Engineer: The target is the bacterial oxoglutarate dehydrogenase inhibitor: MSDNNGTPEPQVETTSVFRADLLKEMESSTGTAPASTGAENLPAGSALLVVKRGPNAGARFLLDQPTTTAGRHPESDIFLDDVTVSRRHAEFRINEGEFEVVDVGSLNGTYVNREPRNAQVMQTGDEIQIGKFRLVFLAGPAE

The starting design is a 78-residue minibinder: NTRDEEMALAWNILFLLQLILRRMPPEDVPAAIEAMREVFEDFLRSFPEEDREFFRRQFEKMVRRAEARAARRARARR

Predicted structure:
């Protein structure tokens, strides 16, 4: 007597459903020409960094914590693995609905739209350079 | 180039998993993480061992953040 018909198979079907949903989300995210950004689908009060140039160009990082670290240290929230990046290079901070990048003592500096900054409130479209990595900032919906 | 594309893909999968976890009720997060672990491990099978170990660590960092967020959301409902 086969158990295939009598087994609800919730674990297998659940995994398959998650896999299918994940693949659909990946196709939507990678195969969609950016309808400008994709940031409009983010949770309110969050933002997106997209690697425009660098070893992992196309990678996306969610900004949804009060402080998100960036650097070459493996414990960094945004891990930028290149010798031009300091171990603790910069932080992305959320303050009262604003998103700020703060250089935290990097050797090579942090640049916003090609100008060196110790700290800068970011706006959608701003380009942040950390070592050889160039990231584009995209704000999600306001709360 | 192909490795750079695969690395970016792995990061983008982690990004999407974060969005999924953030959108769901906190009580569903533990089961979702376990299913995501299976899917992500399956995805990583094509990667060299050192890259697999690296992305396993990134996955577990994502899990810790999602659990902390779920706990805060549950506390805020009280």
């Amino acid at each position: 007597m086969s158990d295939n018909n009598g087994t609800p198979e919730p674990q297998v079907e659940t995994t398959s459903v998650f896999r299918a949903d994940l693949l659909k989300e990946m196709e939507s995210s990678t195969g969609t020409a950016p309808a400008s950004t994709g940031a409009e689908n983010l949770p309110a009060g969050s933002a997106l960094l997209v690697v425009k140039r660098g070893p992992n160009a196309g990678a996306r990082f969610l900004l949804d914590q009060p402080t998100t670290t960036a650097g070459r240290h493996p414990e960094s929230d945004i891990f930028l693995d290149d010798v031009t990046v300091s171990r603790r290079h910069a932080e992305f901070r959320i303050n009262e609905g604003e998103f700020e990048v703060v250089d935290v003592g990097s050797l090579n500096g942090t640049y916003v739209n090609r100008e060196p900054r110790n700290a800068q409130v970011m706006q959608t479209g701003d380009e942040i350079q950390i070592g050889k990595f160039r990231l584009v900032f995209l704000a999600g919906p306001a709360e | 180039n192909t490795r750079d594309e695969e690395m970016a893909l792995a990061w983008n999968i982690l990004f999407l998993l974060q969005l999924i976890l953030r959108r769901m009720p906190p009580e569903d997060v533990p089961a979702a993480i376990e299913a995501m672990r299976e899917v992500f491990e399956d995805f990583l099978r094509s990667f060299p061992e050192e890259d697999r170990e690296f992305f396993r660590r990134q996955f577990e960092k994502m899990v810790r953040r999602a659990e902390a967020r779920a706990a805060r959301r549950a506390r805020a409902r009280r």

Where do they meet?

Analyst: Binder helix 1 lies across target strands and loops, with W11 and F15 against a hydrophobic patch around target F61. Helix 2 faces the target helix bearing F18 and L22, and helix 3 reaches the target's P74–D77 loop. All structures and binding effects here are computed predictions, not measurements.

Engineer: What does L16P do in binder helix 1?

Analyst: Predicted binding is much weaker. L16 rests against target M26 and S29, whereas the mutant cannot be placed reliably. Proline lacks a backbone NH, so it probably disrupts the main binding helix.

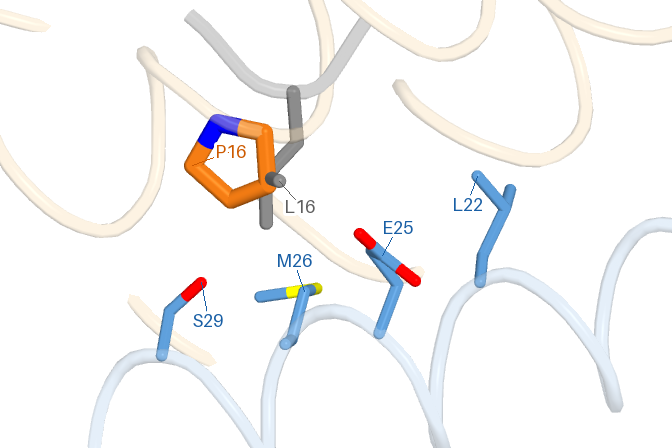
L16P near target L22, E25, M26 and S29, with the old side chain gray, the new one orange and target residues blue. Dashes in these pictures mark polar contacts in a single prediction; only those that persist from model to model count as bonds in the text.

Engineer: And D4I with L17V, in the same helix?

Analyst: The pair is expected to reduce affinity. I4 meets target P55, which D4 only grazes, but the shorter V17 loses leucine's contact with target L22. Binder Q18 gains target L62, while binder R65 loses its salt bridge to target D64. Neither substitution can be blamed alone.

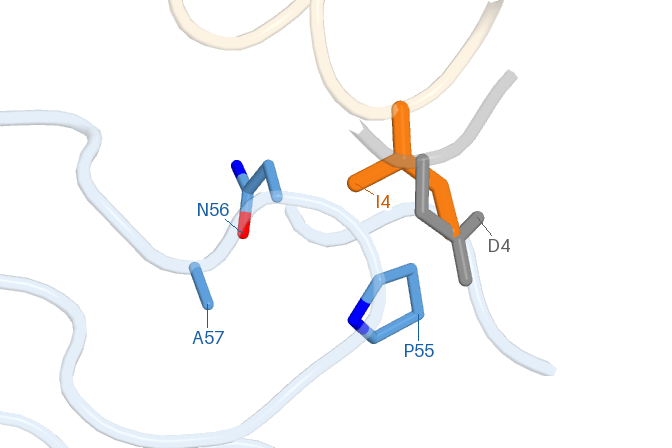
D4I beside target P55, N56 and A57.

Engineer: What about A8S, also in helix 1?

Analyst: The modelled interaction gets much weaker. Alanine touches target N56; serine instead hydrogen-bonds to the backbone of target A57. Binder I20, M24 and M36 gain target F18, and the R65 bridge to target D64 disappears. These contacts do not readily explain so large a drop.

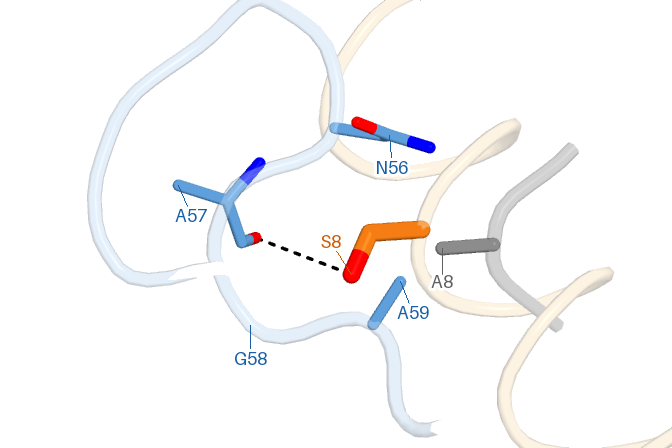
A8S beside target N56, A57, G58 and A59.

Engineer: And threonine there, A8T?

Analyst: Predicted binding is much stronger, and this mutant becomes the current lead. T8 sits against target G58 and A59 rather than N56. Serine also has a hydroxyl, so threonine's extra methyl may be what fits this surface. Elsewhere, binder M36 gains target F18, and binder R65 trades its polar bonds with target D64 and Q65 for a salt bridge to D77.

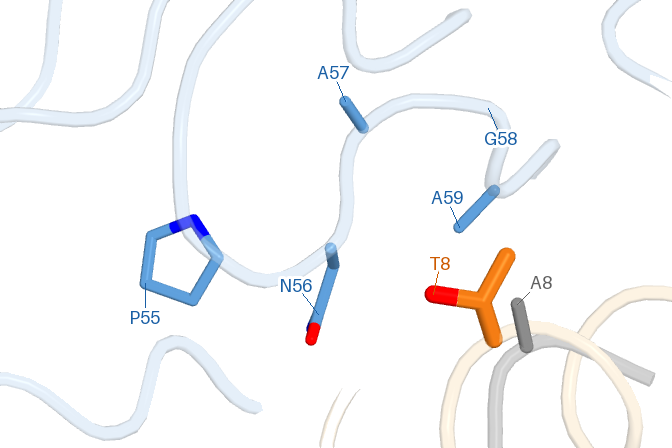
A8T with target P55, N56, A57, G58 and A59.

Engineer: How does Q18M, further along helix 1, compare with that lead?

Analyst: It is predicted to be deleterious. Both side chains touch target L62. Binder D4 and T8 gain hydrogen bonds to target N56, but binder L16 loses target E25 and R65 loses its bridge to target D77. Those losses may outweigh the gains.

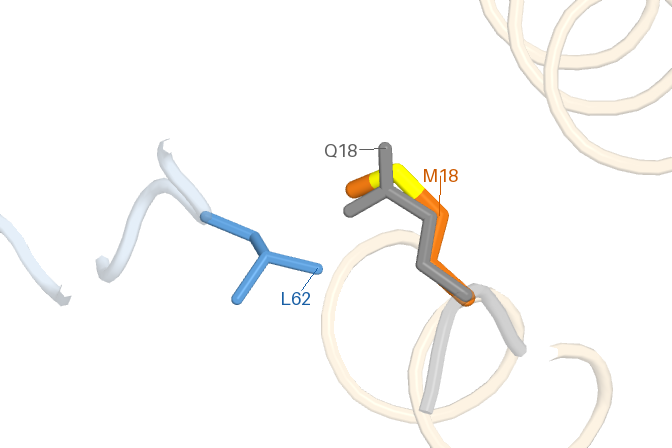
Q18M next to target L62.

Engineer: What happens with D4Y?

Analyst: The modelled interaction gets weaker. Tyrosine meets target P55 just as aspartate does in the current lead, and binder L16 loses target E25. The ring apparently finds nothing new to cover.

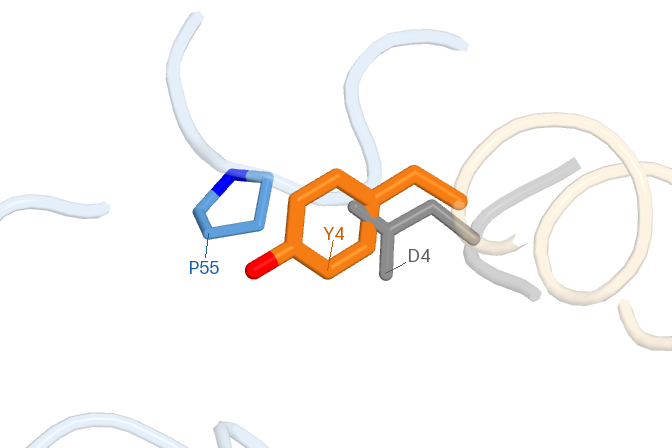
D4Y next to target P55.

Engineer: What about D42R, in helix 2?

Analyst: This is expected to enhance affinity, and it joins A8T in the current lead. D42's starting salt bridge to target R19 has already lapsed, and R42 puts a like charge near that arginine, so local chemistry does not explain the gain. The benefit may be indirect: binder D4 leaves target P55, and both D4 and T8 hydrogen-bond to target N56.

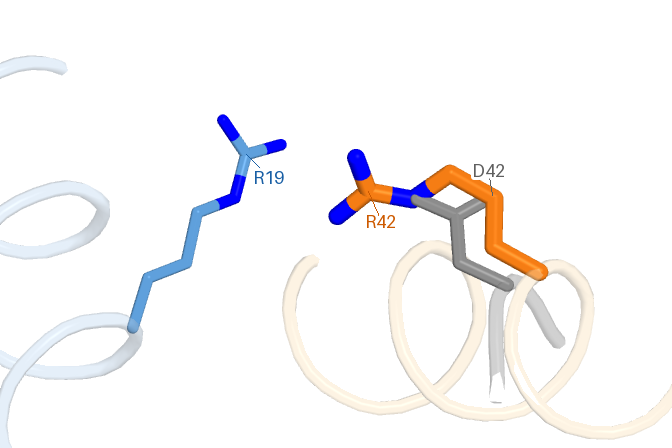
D42R near target R19.

Engineer: And A35G, in that helix too?

Analyst: It is predicted to be neutral, so the lead stays. Removing the methyl loses the contact with target F18, which suggests that contact contributes little.

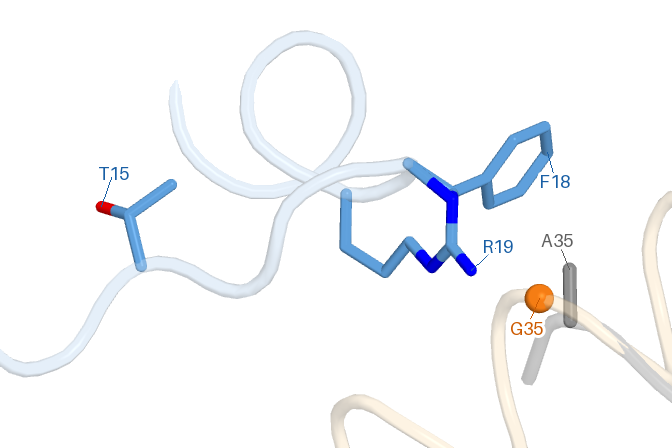
A35G with target T15, F18 and R19.

Engineer: What does D4P do?

Analyst: Predicted binding is weaker. D4's backbone hydrogen-bonds to target N56, while proline only brushes P55, and binder T8 loses N56 too. Every mutant replacing D4 fares worse, perhaps because aspartate suits the start of a helix and this polar loop.

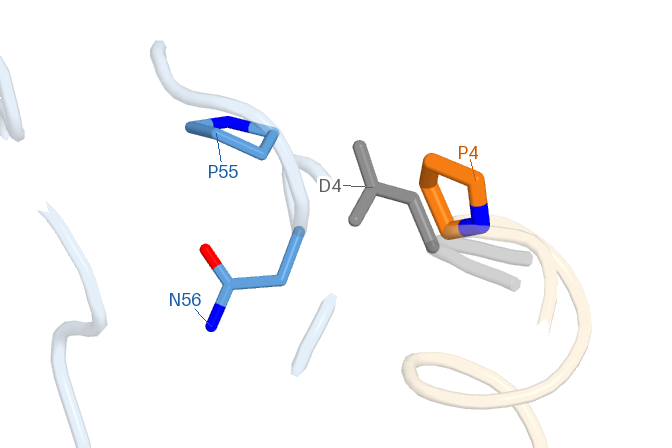
D4P beside target P55 and N56.

Engineer: How about I20R, in helix 1?

Analyst: The modelled interaction is essentially unchanged, and I20 stays. Isoleucine has no consistent partner, whereas arginine forms salt bridges with target D21 and E25 and touches L22. The cost of pulling charged groups out of water may cancel the gain.

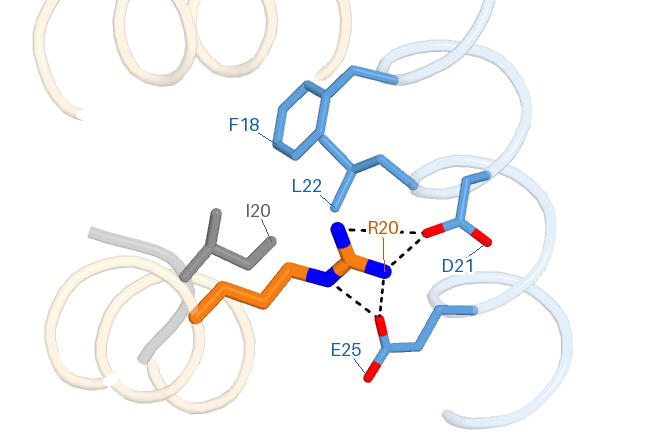
I20R with target F18, D21, L22 and E25.

Engineer: And V39I, in helix 2?

Analyst: No real change in affinity is expected, so it is not kept. Isoleucine retains valine's contacts with target R19 and L22 and adds M26, but the extra reach seems to matter little.

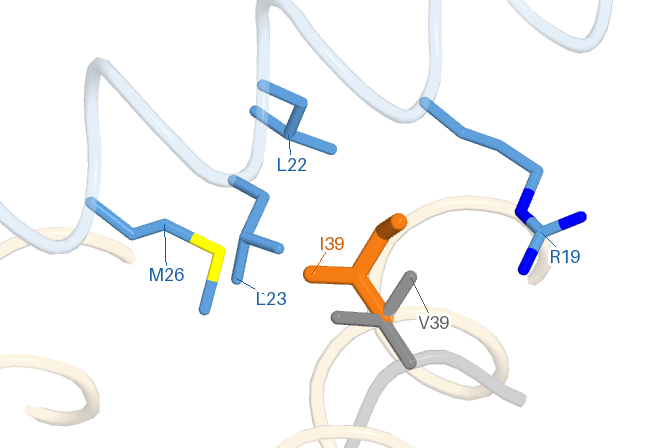
V39I with target R19, L22, L23 and M26.

Engineer: What happens with K61A, in helix 3?

Analyst: It is predicted to be strongly deleterious. K61 hydrogen-bonds to the backbone of target E75 and forms a salt bridge with D77. Alanine can do neither, and no dependable binding arrangement emerges. The lysine probably anchors helix 3 to this acidic loop.

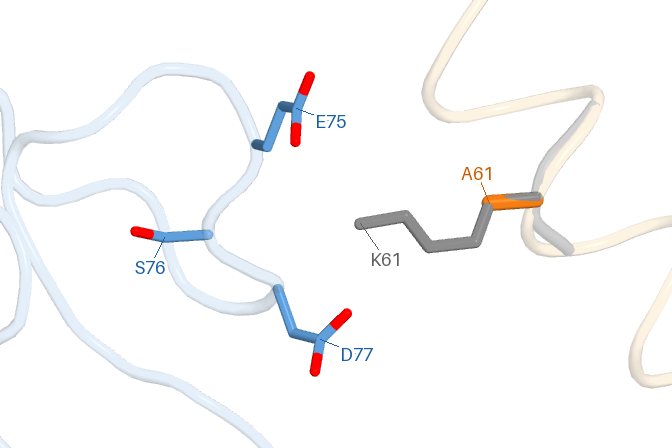
K61A, laid onto the earlier design's pose, with target E75, S76 and D77.

Engineer: What about A35L?

Analyst: Predicted binding is about the same, and alanine stays. Leucine touches target R19 in place of F18. With glycine also neutral, side-chain size seems unimportant here.

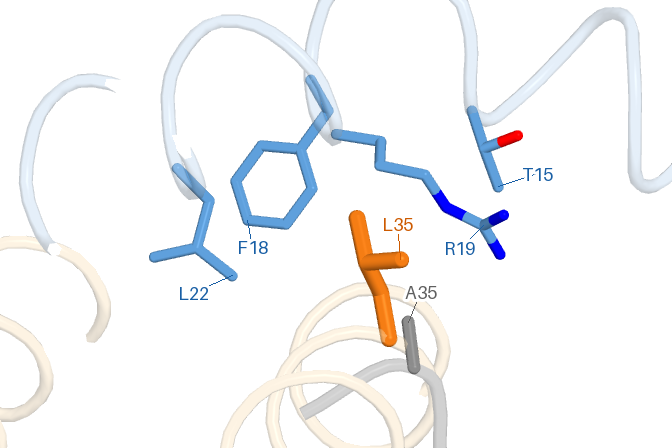
A35L with target T15, F18, R19 and L22.

Engineer: And V39E in helix 2 together with Q58K in helix 3?

Analyst: The modelled interaction gets stronger, and both enter the current lead. The binder shifts, with E39 lying against target T14 and F18 instead of valine's R19 and L22. Q58 only skims the target's P74–D77 loop, whereas K58 hydrogen-bonds to the backbone at P74 and S76. Binder D4 and T8 lose target N56. Lysine plausibly suits that acidic loop, but neither substitution is isolated.

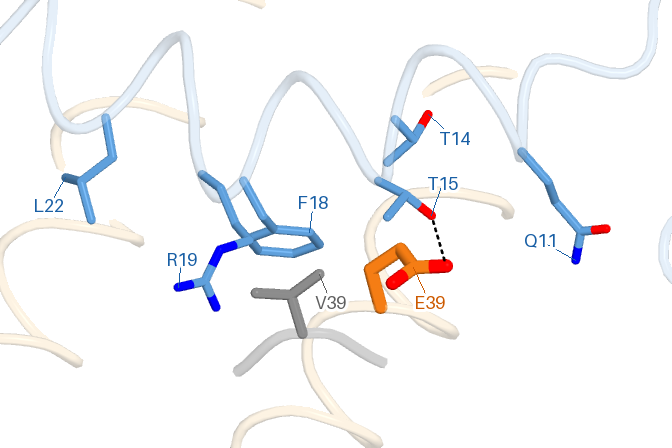
V39E with target Q11, T14, T15, F18, R19 and L22.

Engineer: What do N12K and L19F do together in helix 1?

Analyst: They are expected to reduce affinity. N12 hydrogen-bonds to the backbone of target G58 and R60; K12 still touches M26 and G58 but lacks those bonds. F19 keeps target P43 and exchanges L62 for N41 and L42, and the binder moves. The lost hydrogen bonds are a plausible cause, though the bulkier ring could also contribute.

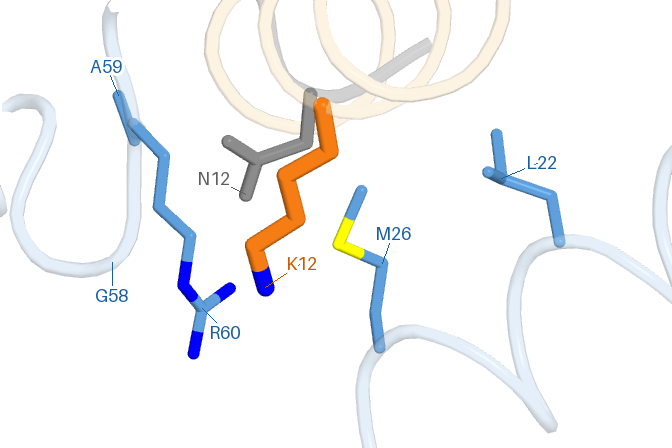
N12K with target L22, M26, G58, A59 and R60.

Engineer: And E39D?

Analyst: It is predicted to be neutral, so E39 remains. The shorter aspartate keeps target F18 but loses T14, while binder F43 replaces binder L17 against F18. Chain length appears flexible here.

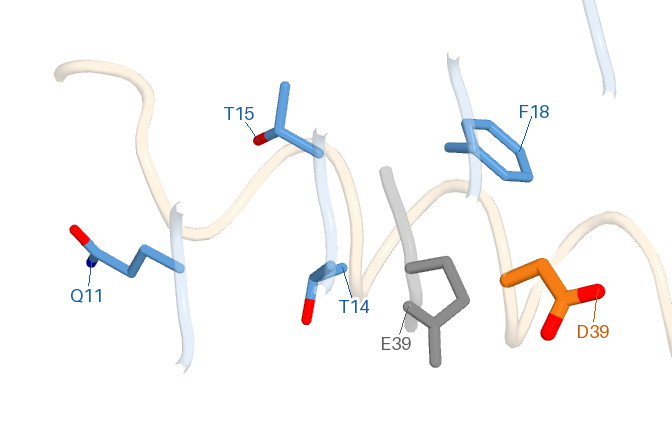
E39D with target Q11, T14, T15 and F18.

Engineer: Which design comes out best overall?

Analyst: The one carrying A8T, V39E, D42R and Q58K, with a confidently modelled interface and much stronger predicted binding than the start: NTRDEEMTLAWNILFLLQLILRRMPPEDVPAAIEAMREEFERFLRSFPEEDREFFRRKFEKMVRRAEARAARRARARR

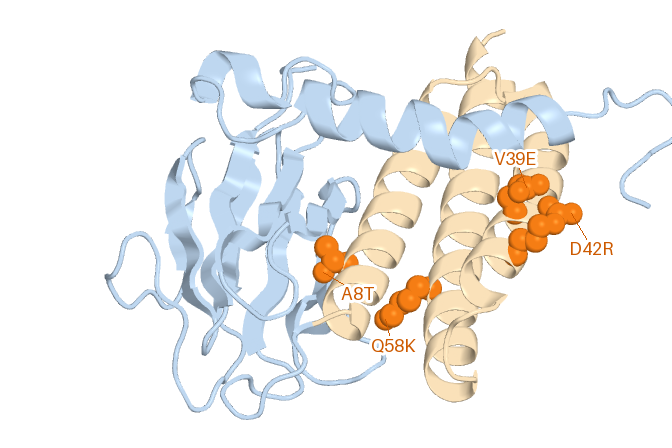
The final complex, with the target pale blue, the binder pale orange and side chains that differ from the start as orange spheres.

Engineer: So what does this target want from a binder?

Analyst: The predictions favor an unbroken helix 1, with threonine at binder position 8 against target A59, and D4 and Q18 retained. Aromatic W11 and F15 cover the patch around target F61, N12 bonds to the target backbone, and R22 pairs with target D64, although none of these four is varied alone.

On helix 3, they favor positive side chains facing the target's P74–D77 loop: K61 has the clearest support, with K58 and R65 alongside. Binder I13, L17, E39 and F40 gather around target F18. R42 is favored for unclear reasons, while positions 20, 35 and 39 tolerate the alternatives tried.

The predictions argue against proline at 4 or 16, tyrosine at 4, serine at 8, methionine at 18, alanine at 61, and the pairs D4I with L17V and N12K with L19F. Added contacts alone do not guarantee stronger predicted binding.